# Design review: a helical minibinder against an archaeal HEAT repeat protein

The target is a HEAT repeat domain-containing protein from Euryarchaeota, or possibly one domain of it. Its binding site runs across several helices and mixes aromatic and aliphatic side chains with many charged ones. The binder has 66 residues and meets this surface with two helices and an N-terminal loop.

Target sequence: MLETENLDVEGIISQVEKDGMEDLINLGRDKDFRIRWNCARIISYILERDPEKIKELKNLLMEMLSDHHRLVRNWASISVLKVARKRPELLGEIAEPYLERFIGGDDYEKFDSLKLLEYIKRNNPKVFEKFKDRIVELSKDDNPVVRYQAKRVLEE

Starting binder: NKPYAELYADAEDAKLWIIMHKRRIKQNEKEAKTADPDRAKQLRAEVEMYKKELAKAQMALAEFEQ

Predicted structure:
Amino acid sequence: MLETENLDVEGIISQVEKDGMEDLINLGRDKDFRIRWNCARIISYILERDPEKIKELKNLLMEMLSDHHRLVRNWASISVLKVARKRPELLGEIAEPYLERFIGGDDYEKFDSLKLLEYIKRNNPKVFEKFKDRIVELSKDDNPVVRYQAKRVLEE
Amino acid sequence: NKPYAELYADAEDAKLWIIMHKRRIKQNEKEAKTADPDRAKQLRAEVEMYKKELAKAQMALAEFEQ
């Protein structure tokens, strides 16, 4: 089902809509990282279509953001960012742990953190202010794209 | 109708994602050249996934510029 590169995304989403999220959530905790990785990708498609589903996926996404495998972490991050862009109010308690995990990470995790901060700035100013000093530090980062994004976030 | 532009906050958002997806593709392709066969296969599969996200961001940018 989630074992190959030839995912039937529409079929899997239809099955989840019919049967609920429990089987998908269990697959997101599989011992095989490729299954967890494909699960995170399916979640990104689900949340792109229906951001409200993050309420059922919150605990799994928090686990995946700390996954040992970069592919799982990356797609969990993409999933959270897709919700944050459209419906930042739905993130609830995810934003702060996300930022604590990623804002000190590699260049991609730094960029993703800055995108999250951009997307939630108006909706969750308390979390934004908590990390503002870290944004200032990132405006001096070695990576020019990280610097540019940090400066963009500060220009308000 | 602009279905790809809906995925991004504005044109600049899409431009920044384009840059980062391209960087990740390039990094993975470079790393795959010296990785063992299993790791190289994983990195190339990741490249294909980022190419799909890149294409969406590029389509979004084109829609913003219409």
């Amino acid at each position: 089902m989630l074992e190959t590169e030839n995912l039937d995304v529409e079929g899997i989403i239809s099955q989840v809509e019919k049967d609920g999220m429990e089987d998908l959530i269990n697959l997101g905790r599989d011992k095989d990282f490729r299954i967890r990785w494909n699960c995170a990708r399916i979640i990104s498609y689900i949340l792109e279509r229906d951001p409200e589903k993050i309420k059922e996926l919150k605990n799994l996404l928090m686990e995946m953001l700390s996954d040992h495998h970069r592919l799982v972490r990356n797609w969990a991050s993409i999933s959270v960012l897709k919700v944050a862009r459209k419906r930042p109010e739905l993130l609830g308690e995810i934003a702060e742990p996300y930022l604590e995990r990623f804002i000190g990470g590699d260049d991609y995790e730094k960029f993703d953190s800055l995108k999250l901060l951009e997307y939630i700035k108006r909706n969750n100013p308390k979390v934004f202010e908590k990390f503002k000093d870290r944004i200032v530090e990132l405006s001096k980062d070695d990576n020019p794209v990280v610097r540019y994004q940090a400066k963009r976030v500060l220009e308000e | 109708n602009k279905p790809y532009a809906e995925l991004y906050a504005d044109a600049e958002d899409a431009k920044l994602w384009i840059i980062m997806h391209k960087r990740r593709i390039k990094q993975n392709e470079k790393e795959a050249k010296t990785a063992d066969p299993d790791r190289a296969k994983q990195l190339r599969a990741e490249v294909e996934m980022y190419k799909k996200e890149l294409a969406k961001a590029q389509m979004a940018l084109a829609e913003f510029e219409q």

All structures and binding outcomes here are computed predictions, with no experimental measurement behind them.

At the start, the binder's first helix lies against target Tyr108, Phe111, Lys115, Tyr119, Val145 and Tyr148. Its second helix reaches target residues including Arg41, Arg70, Leu71, Asn74 and Trp75. Each mutant is made from the current lead, the best design so far, and compared with it.

## 1. Glutamate 12 to valine

Changing glutamate 12 to valine sends computed binding sharply down. In the binder's first helix, Glu12 hydrogen-bonds to target Tyr148 and rests against both that ring and target Arg152. Valine keeps the packing but cannot form the bond, and neighbouring binder Asp13 loses its hold on target Tyr119. The missing polar group probably contributes, as may the poor fit of a beta-branched residue in a helix. The starting design remains the current lead.

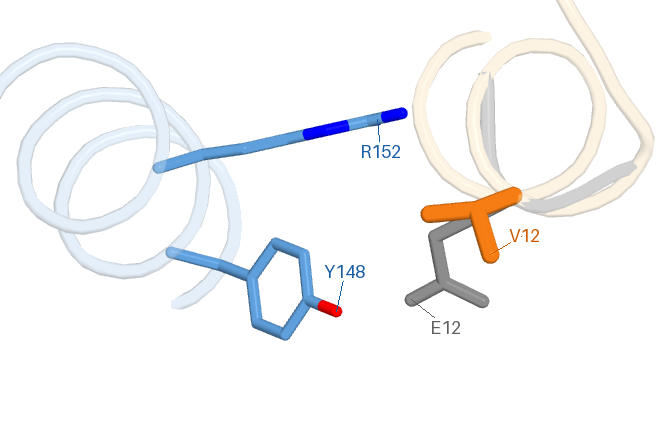
Glutamate 12 to valine beside target Tyr148 and Arg152, with the old binder laid onto the new pose, the old side chain gray, the new one orange and target residues blue. Throughout, dashed lines are the polar contacts of just the one model drawn; the text counts only contacts that most of the models share.

## 2. Alanine 9 to serine

With alanine 9 mutated to serine, computed binding is essentially unchanged. This binder loop residue only grazes target Arg85 and Tyr119 in either form. The added hydroxyl finds no partner on the target, which may explain the indifference. The mutation is not kept.

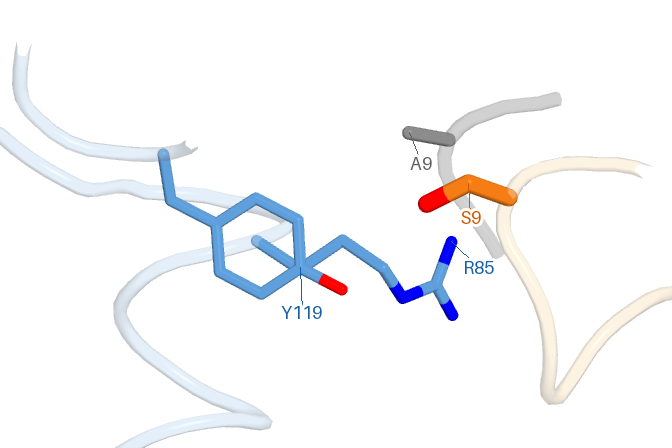
Alanine 9 to serine, with target Arg85 and Tyr119.

## 3. Glutamate 12 to threonine

Mutating glutamate 12 to threonine lowers computed binding, though less than valine does. Binder Thr12 still leans on target Tyr148, but loses the hydrogen bond to it and the contact with target Arg152. Both replacements are short, uncharged and beta-branched, so the position seems to prefer glutamate's reach, charge or ease in a helix. Glu12 stays.

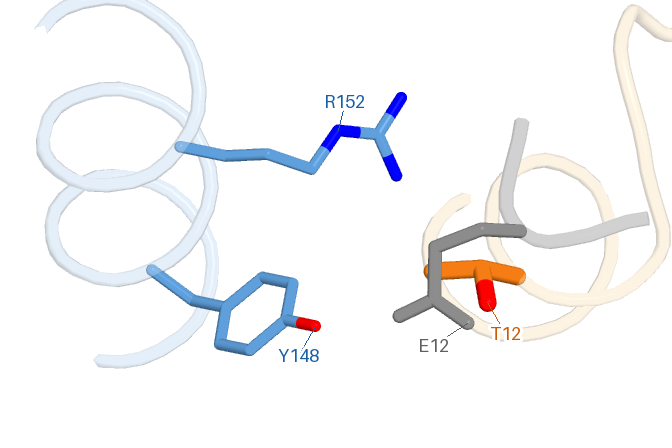
Glutamate 12 to threonine, with target Tyr148 and Arg152.

## 4. Leucine 16 to phenylalanine

Computed binding goes down steeply when leucine 16 becomes phenylalanine. Leu16, in the binder's first helix, nestles against target Phe111 and Tyr148. The mutant yields no reliable bound structure, so its contacts cannot be read. A plausible inference is that a larger, rigid ring does not fit the space leucine fills. The current lead keeps Leu16.

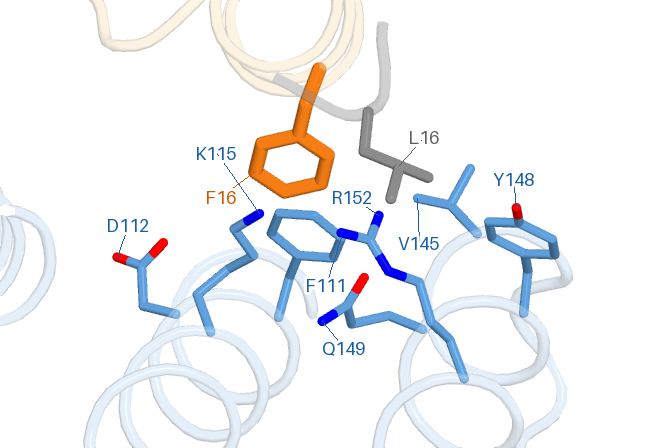
Leucine 16 to phenylalanine, among target residues including Phe111, Val145, Tyr148 and Gln149.

## 5. Aspartate 13 to tryptophan

Replacing aspartate 13 with tryptophan brings a large fall in computed binding. From the binder's first helix, Asp13 forms a salt bridge with target Lys115 and a hydrogen bond with target Tyr119, although it also lies near the like-charged target Glu118. With tryptophan, the complex cannot be modelled with confidence. Losing the charge pair and forcing bulk into a polar spot probably outweigh any relief of repulsion, and the mutation is dropped.

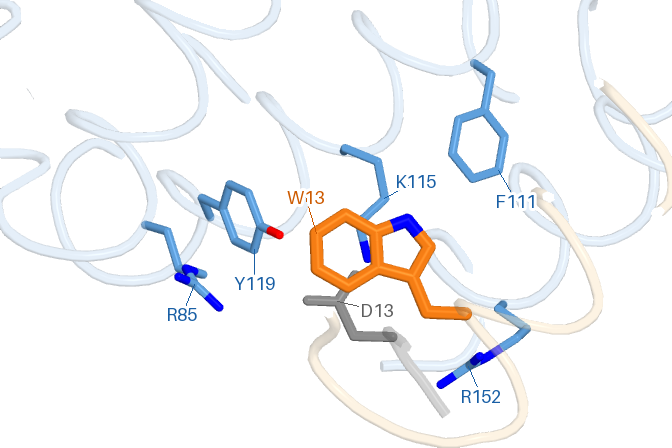
Aspartate 13 to tryptophan, with target Arg85, Phe111, Lys115, Tyr119 and Arg152.

## 6. Arginine 24 to glutamate

The mutation of arginine 24 to glutamate also drives computed binding far down. Arg24, in the binder's first helix, lies against target Tyr108 and close to the positive target Arg70. Reversing its charge might seem helpful, yet no dependable pose emerges. Arginine apparently offers something worth more than the repulsion costs, though the starting contacts do not show what. Arg24 is retained.

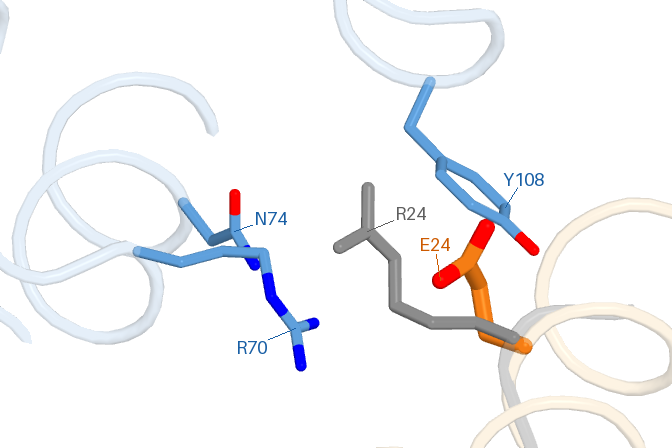
Arginine 24 to glutamate, with the mutant laid onto the earlier design's pose near target Arg70, Asn74 and Tyr108.

## 7. Glutamate 53 to serine

When glutamate 53 is shortened to serine, computed binding goes down. Glu53, in the binder's second helix, rests on target Trp75, whereas serine makes no lasting contact. The binder shifts, losing the links from its Leu7 to target Glu48 and Arg85 and the hydrogen bond from its Glu12 to target Tyr148. The longer side chain may help to hold the pose, and it stays.

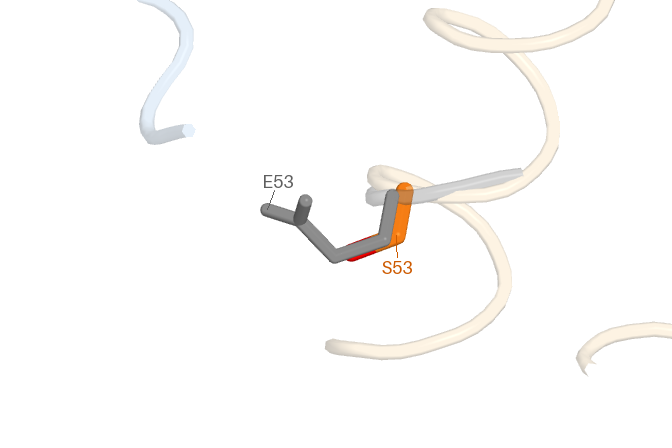
Glutamate 53 to serine, with the old binder laid onto the new pose and no target residue near enough to draw.

## 8. Arginine 23 to glutamate

Turning arginine 23 into glutamate cuts computed binding heavily. This position in the binder's first helix keeps its backbone hydrogen bond to target Tyr108 but no longer packs against target Val145. New salt bridges elsewhere, including one from binder Arg24 to target Asp112, do not rescue it. The Val145 contact also disappears in the neutral Ser9 mutant, so its loss alone hardly explains the drop. The charge reversal may matter more, and the current lead stands.

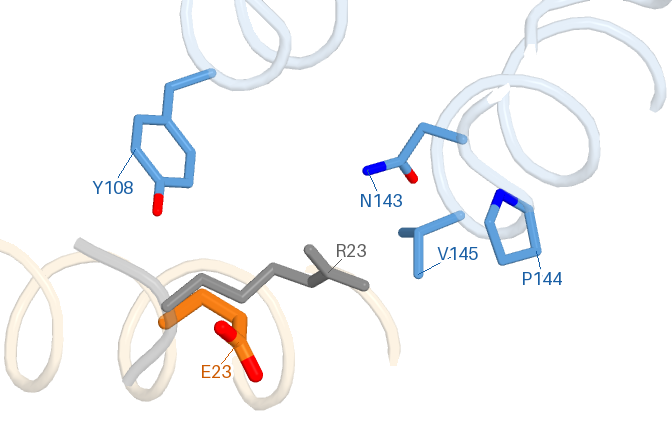
Arginine 23 to glutamate, with target Tyr108, Asn143, Pro144 and Val145.

## 9. Tyrosine 8 to glutamate

Swapping tyrosine 8 for glutamate leaves computed binding about level. In the binder's loop, Tyr8 merely brushes target Arg85, while Glu8 packs against it and forms a salt bridge. However, the pose moves, breaking the backbone hydrogen bond from binder Leu7 to that arginine and the salt bridge from binder Asp10 to target Arg152. The gains and losses seem to cancel, and the mutation is set aside.

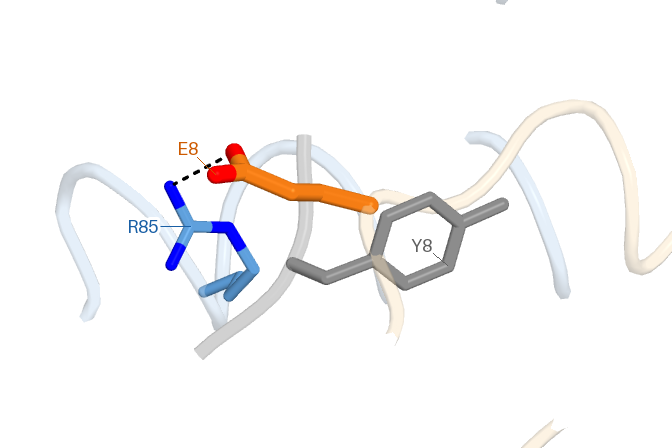
Tyrosine 8 to glutamate, with target Arg85.

## 10. Alanine 9 to glutamine

Computed binding goes down on changing alanine 9 to glutamine. The longer side chain reaches from the binder's loop to pack on target Tyr119, while binder Asp13 stops packing there. Since serine is tolerated, the likely problem is size, with glutamine crowding a neighbour. Ala9 stays.

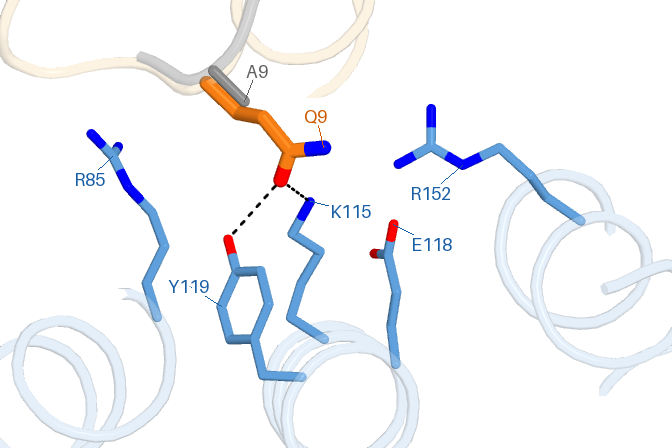
Alanine 9 to glutamine, with the old binder laid onto the new pose near target Arg85, Lys115, Glu118, Tyr119 and Arg152.

## 11. Arginine 24 to valine

Substituting arginine 24 with valine makes computed binding plunge. Binder Val24 still touches target Tyr108 and removes the repulsion with target Arg70, but the pose shifts. Binder Trp17 and His21 gain contact with that tyrosine, while binder Asp13 loses its hydrogen bond to target Tyr119. Together with the glutamate mutant, this suggests that arginine's length or positive charge helps to position the first helix. The starting design is still the current lead.

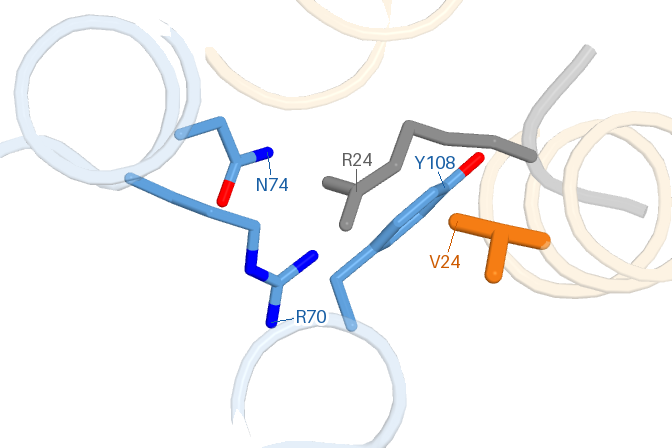
Arginine 24 to valine, with target Arg70, Asn74 and Tyr108.

## 12. Glutamine 27 to aspartate

Changing glutamine 27 to aspartate raises computed binding. In the binder's first helix, the shorter side chain gives up packing on target Tyr108 but keeps the hydrogen bond, for which a carboxylate is a strong acceptor. Elsewhere, binder Arg24 forms a salt bridge with target Asp112, and binder Asp38 with target Arg34. These may contribute, although the Arg24 bridge is not sufficient in the Glu23 mutant. The Asp27 mutant becomes the current lead.

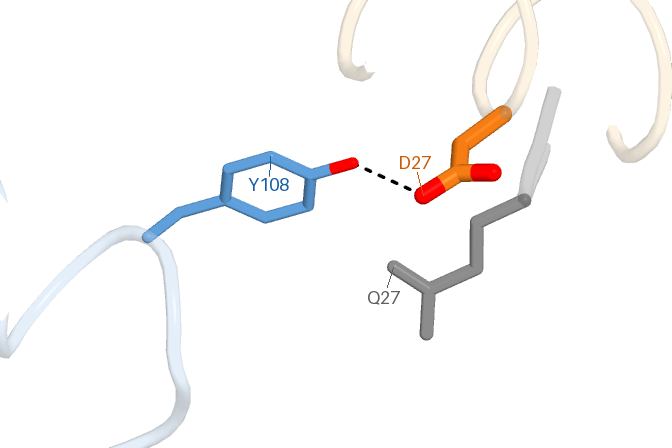
Glutamine 27 to aspartate, with target Tyr108.

## 13. Glutamate 46 to aspartate

Computed binding goes up again when glutamate 46 is trimmed to aspartate. In the current lead, this residue of the binder's second helix simply rests on target Trp75. Asp46 packs against and hydrogen-bonds to both target Trp37 and Trp75, and forms a salt bridge with target Arg41. The charge is the same, so the gain probably comes from placement: a shorter arm sets the carboxylate where the indole NH groups can reach it. Asp46 is carried forward with Asp27.

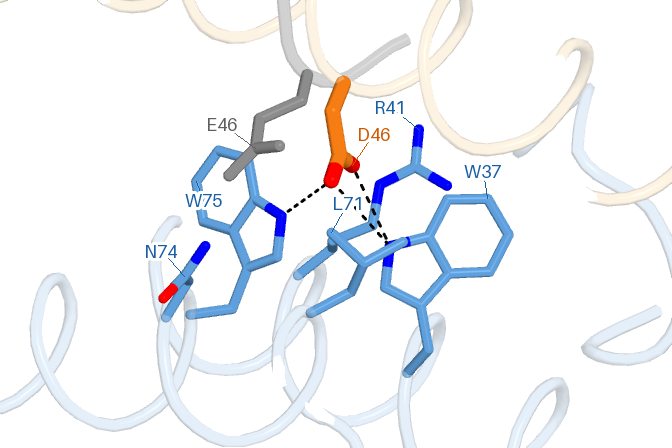
Glutamate 46 to aspartate, with target Trp37, Arg41, Leu71, Asn74 and Trp75.

## 14. Methionine 49 to tyrosine

Mutating methionine 49 to tyrosine moves computed binding up. Met49, in the binder's second helix, touches target Arg41, Tyr45 and Trp75, whereas Tyr49 settles against Trp75 and Ile78. A broad, rigid ring plausibly covers this hydrophobic patch better than a flexible chain. The first helix adjusts too: binder Leu16 reaches target Gln149 and binder Arg24 hydrogen-bonds to target Asn74, while binder Asp13 loses its bond to target Tyr119. Tyr49 joins both aspartates in the current lead.

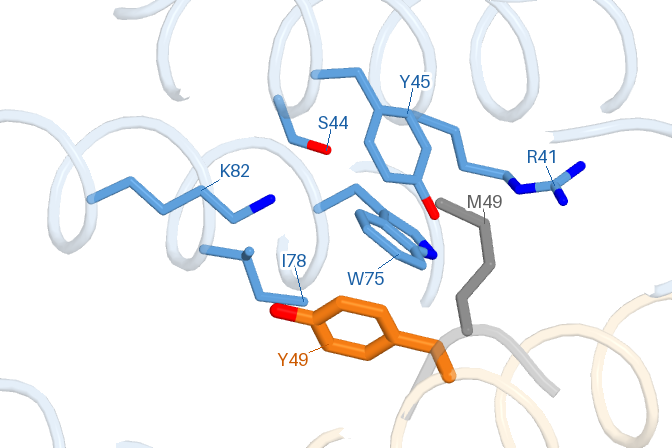
Methionine 49 to tyrosine, with target residues including Arg41, Tyr45, Trp75 and Ile78.

## 15. Tyrosine 49 to lysine

Going from tyrosine 49 to lysine pulls computed binding sharply down. Binder Lys49 hydrogen-bonds to target Tyr45 and packs on it and Trp75, but leaves Ile78. The mutation removes the ring and brings a positive charge toward target Arg41 and Lys82. Either could hurt, and the new hydrogen bond does not compensate. Tyr49 stays.

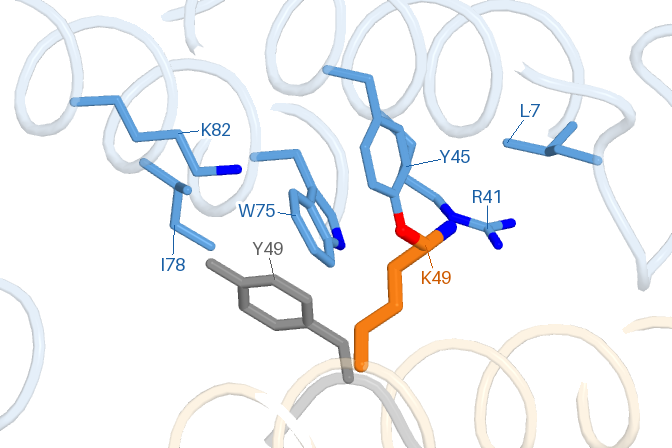
Tyrosine 49 to lysine, with target residues including Arg41, Tyr45, Trp75, Ile78 and Lys82.

## 16. Arginine 24 to tyrosine

With arginine 24 replaced by tyrosine, computed binding goes down. Binder Tyr24 preserves the hydrogen bond to target Asn74 and the packing on target Tyr108, but loses the backbone bond to Tyr108 and the salt bridge with target Asp112. All the replacements tried here lack a positive charge, which suggests that pairing with Asp112 outweighs the closeness of target Arg70. The mutation is not kept.

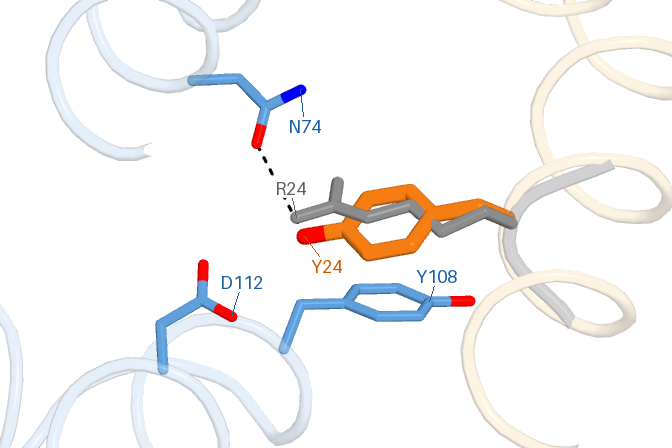
Arginine 24 to tyrosine, with target Asn74, Tyr108 and Asp112.

## What the predictions favor

The best design combines glutamine 27 to aspartate, glutamate 46 to aspartate and methionine 49 to tyrosine. Its computed binding is far above that of the start, and its interface is modelled with confidence.

Final binder: NKPYAELYADAEDAKLWIIMHKRRIKDNEKEAKTADPDRAKQLRADVEYYKKELAKAQMALAEFEQ

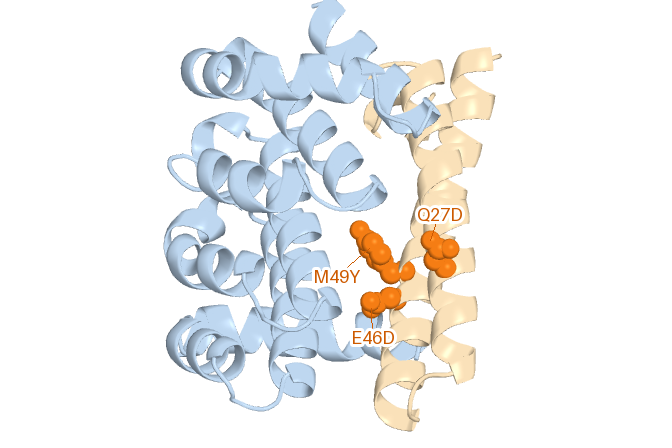
The whole final complex, with the target pale blue, the binder pale orange and the side chains that differ from the start as orange spheres.

On the binder's first helix, the predictions favor a hydrophobic stripe of Leu16, Trp17, Ile19 and Met20 over the patch formed by target Tyr108, Phe111, Val145 and Tyr148. Charged binder residues flank it: Glu12 against target Tyr148, Asp13 paired with target Lys115, Arg23 and Asp27 at target Tyr108, and Arg24 reaching target Asn74 and Asp112.

On the second helix, they favor a short acid at position 46 to accept hydrogen bonds from target Trp37 and Trp75, and an aromatic ring at 49 over target Trp75 and Ile78. Binder Tyr50 supplies a hydrogen bond to target Asn74, and glutamate is preferred to serine at 53.

The predictions argue against bulkier residues at binder positions 9, 13 and 16, short branched ones at 12, lysine at 49, and giving up the arginines at 23 and 24, even to relieve an apparent charge repulsion.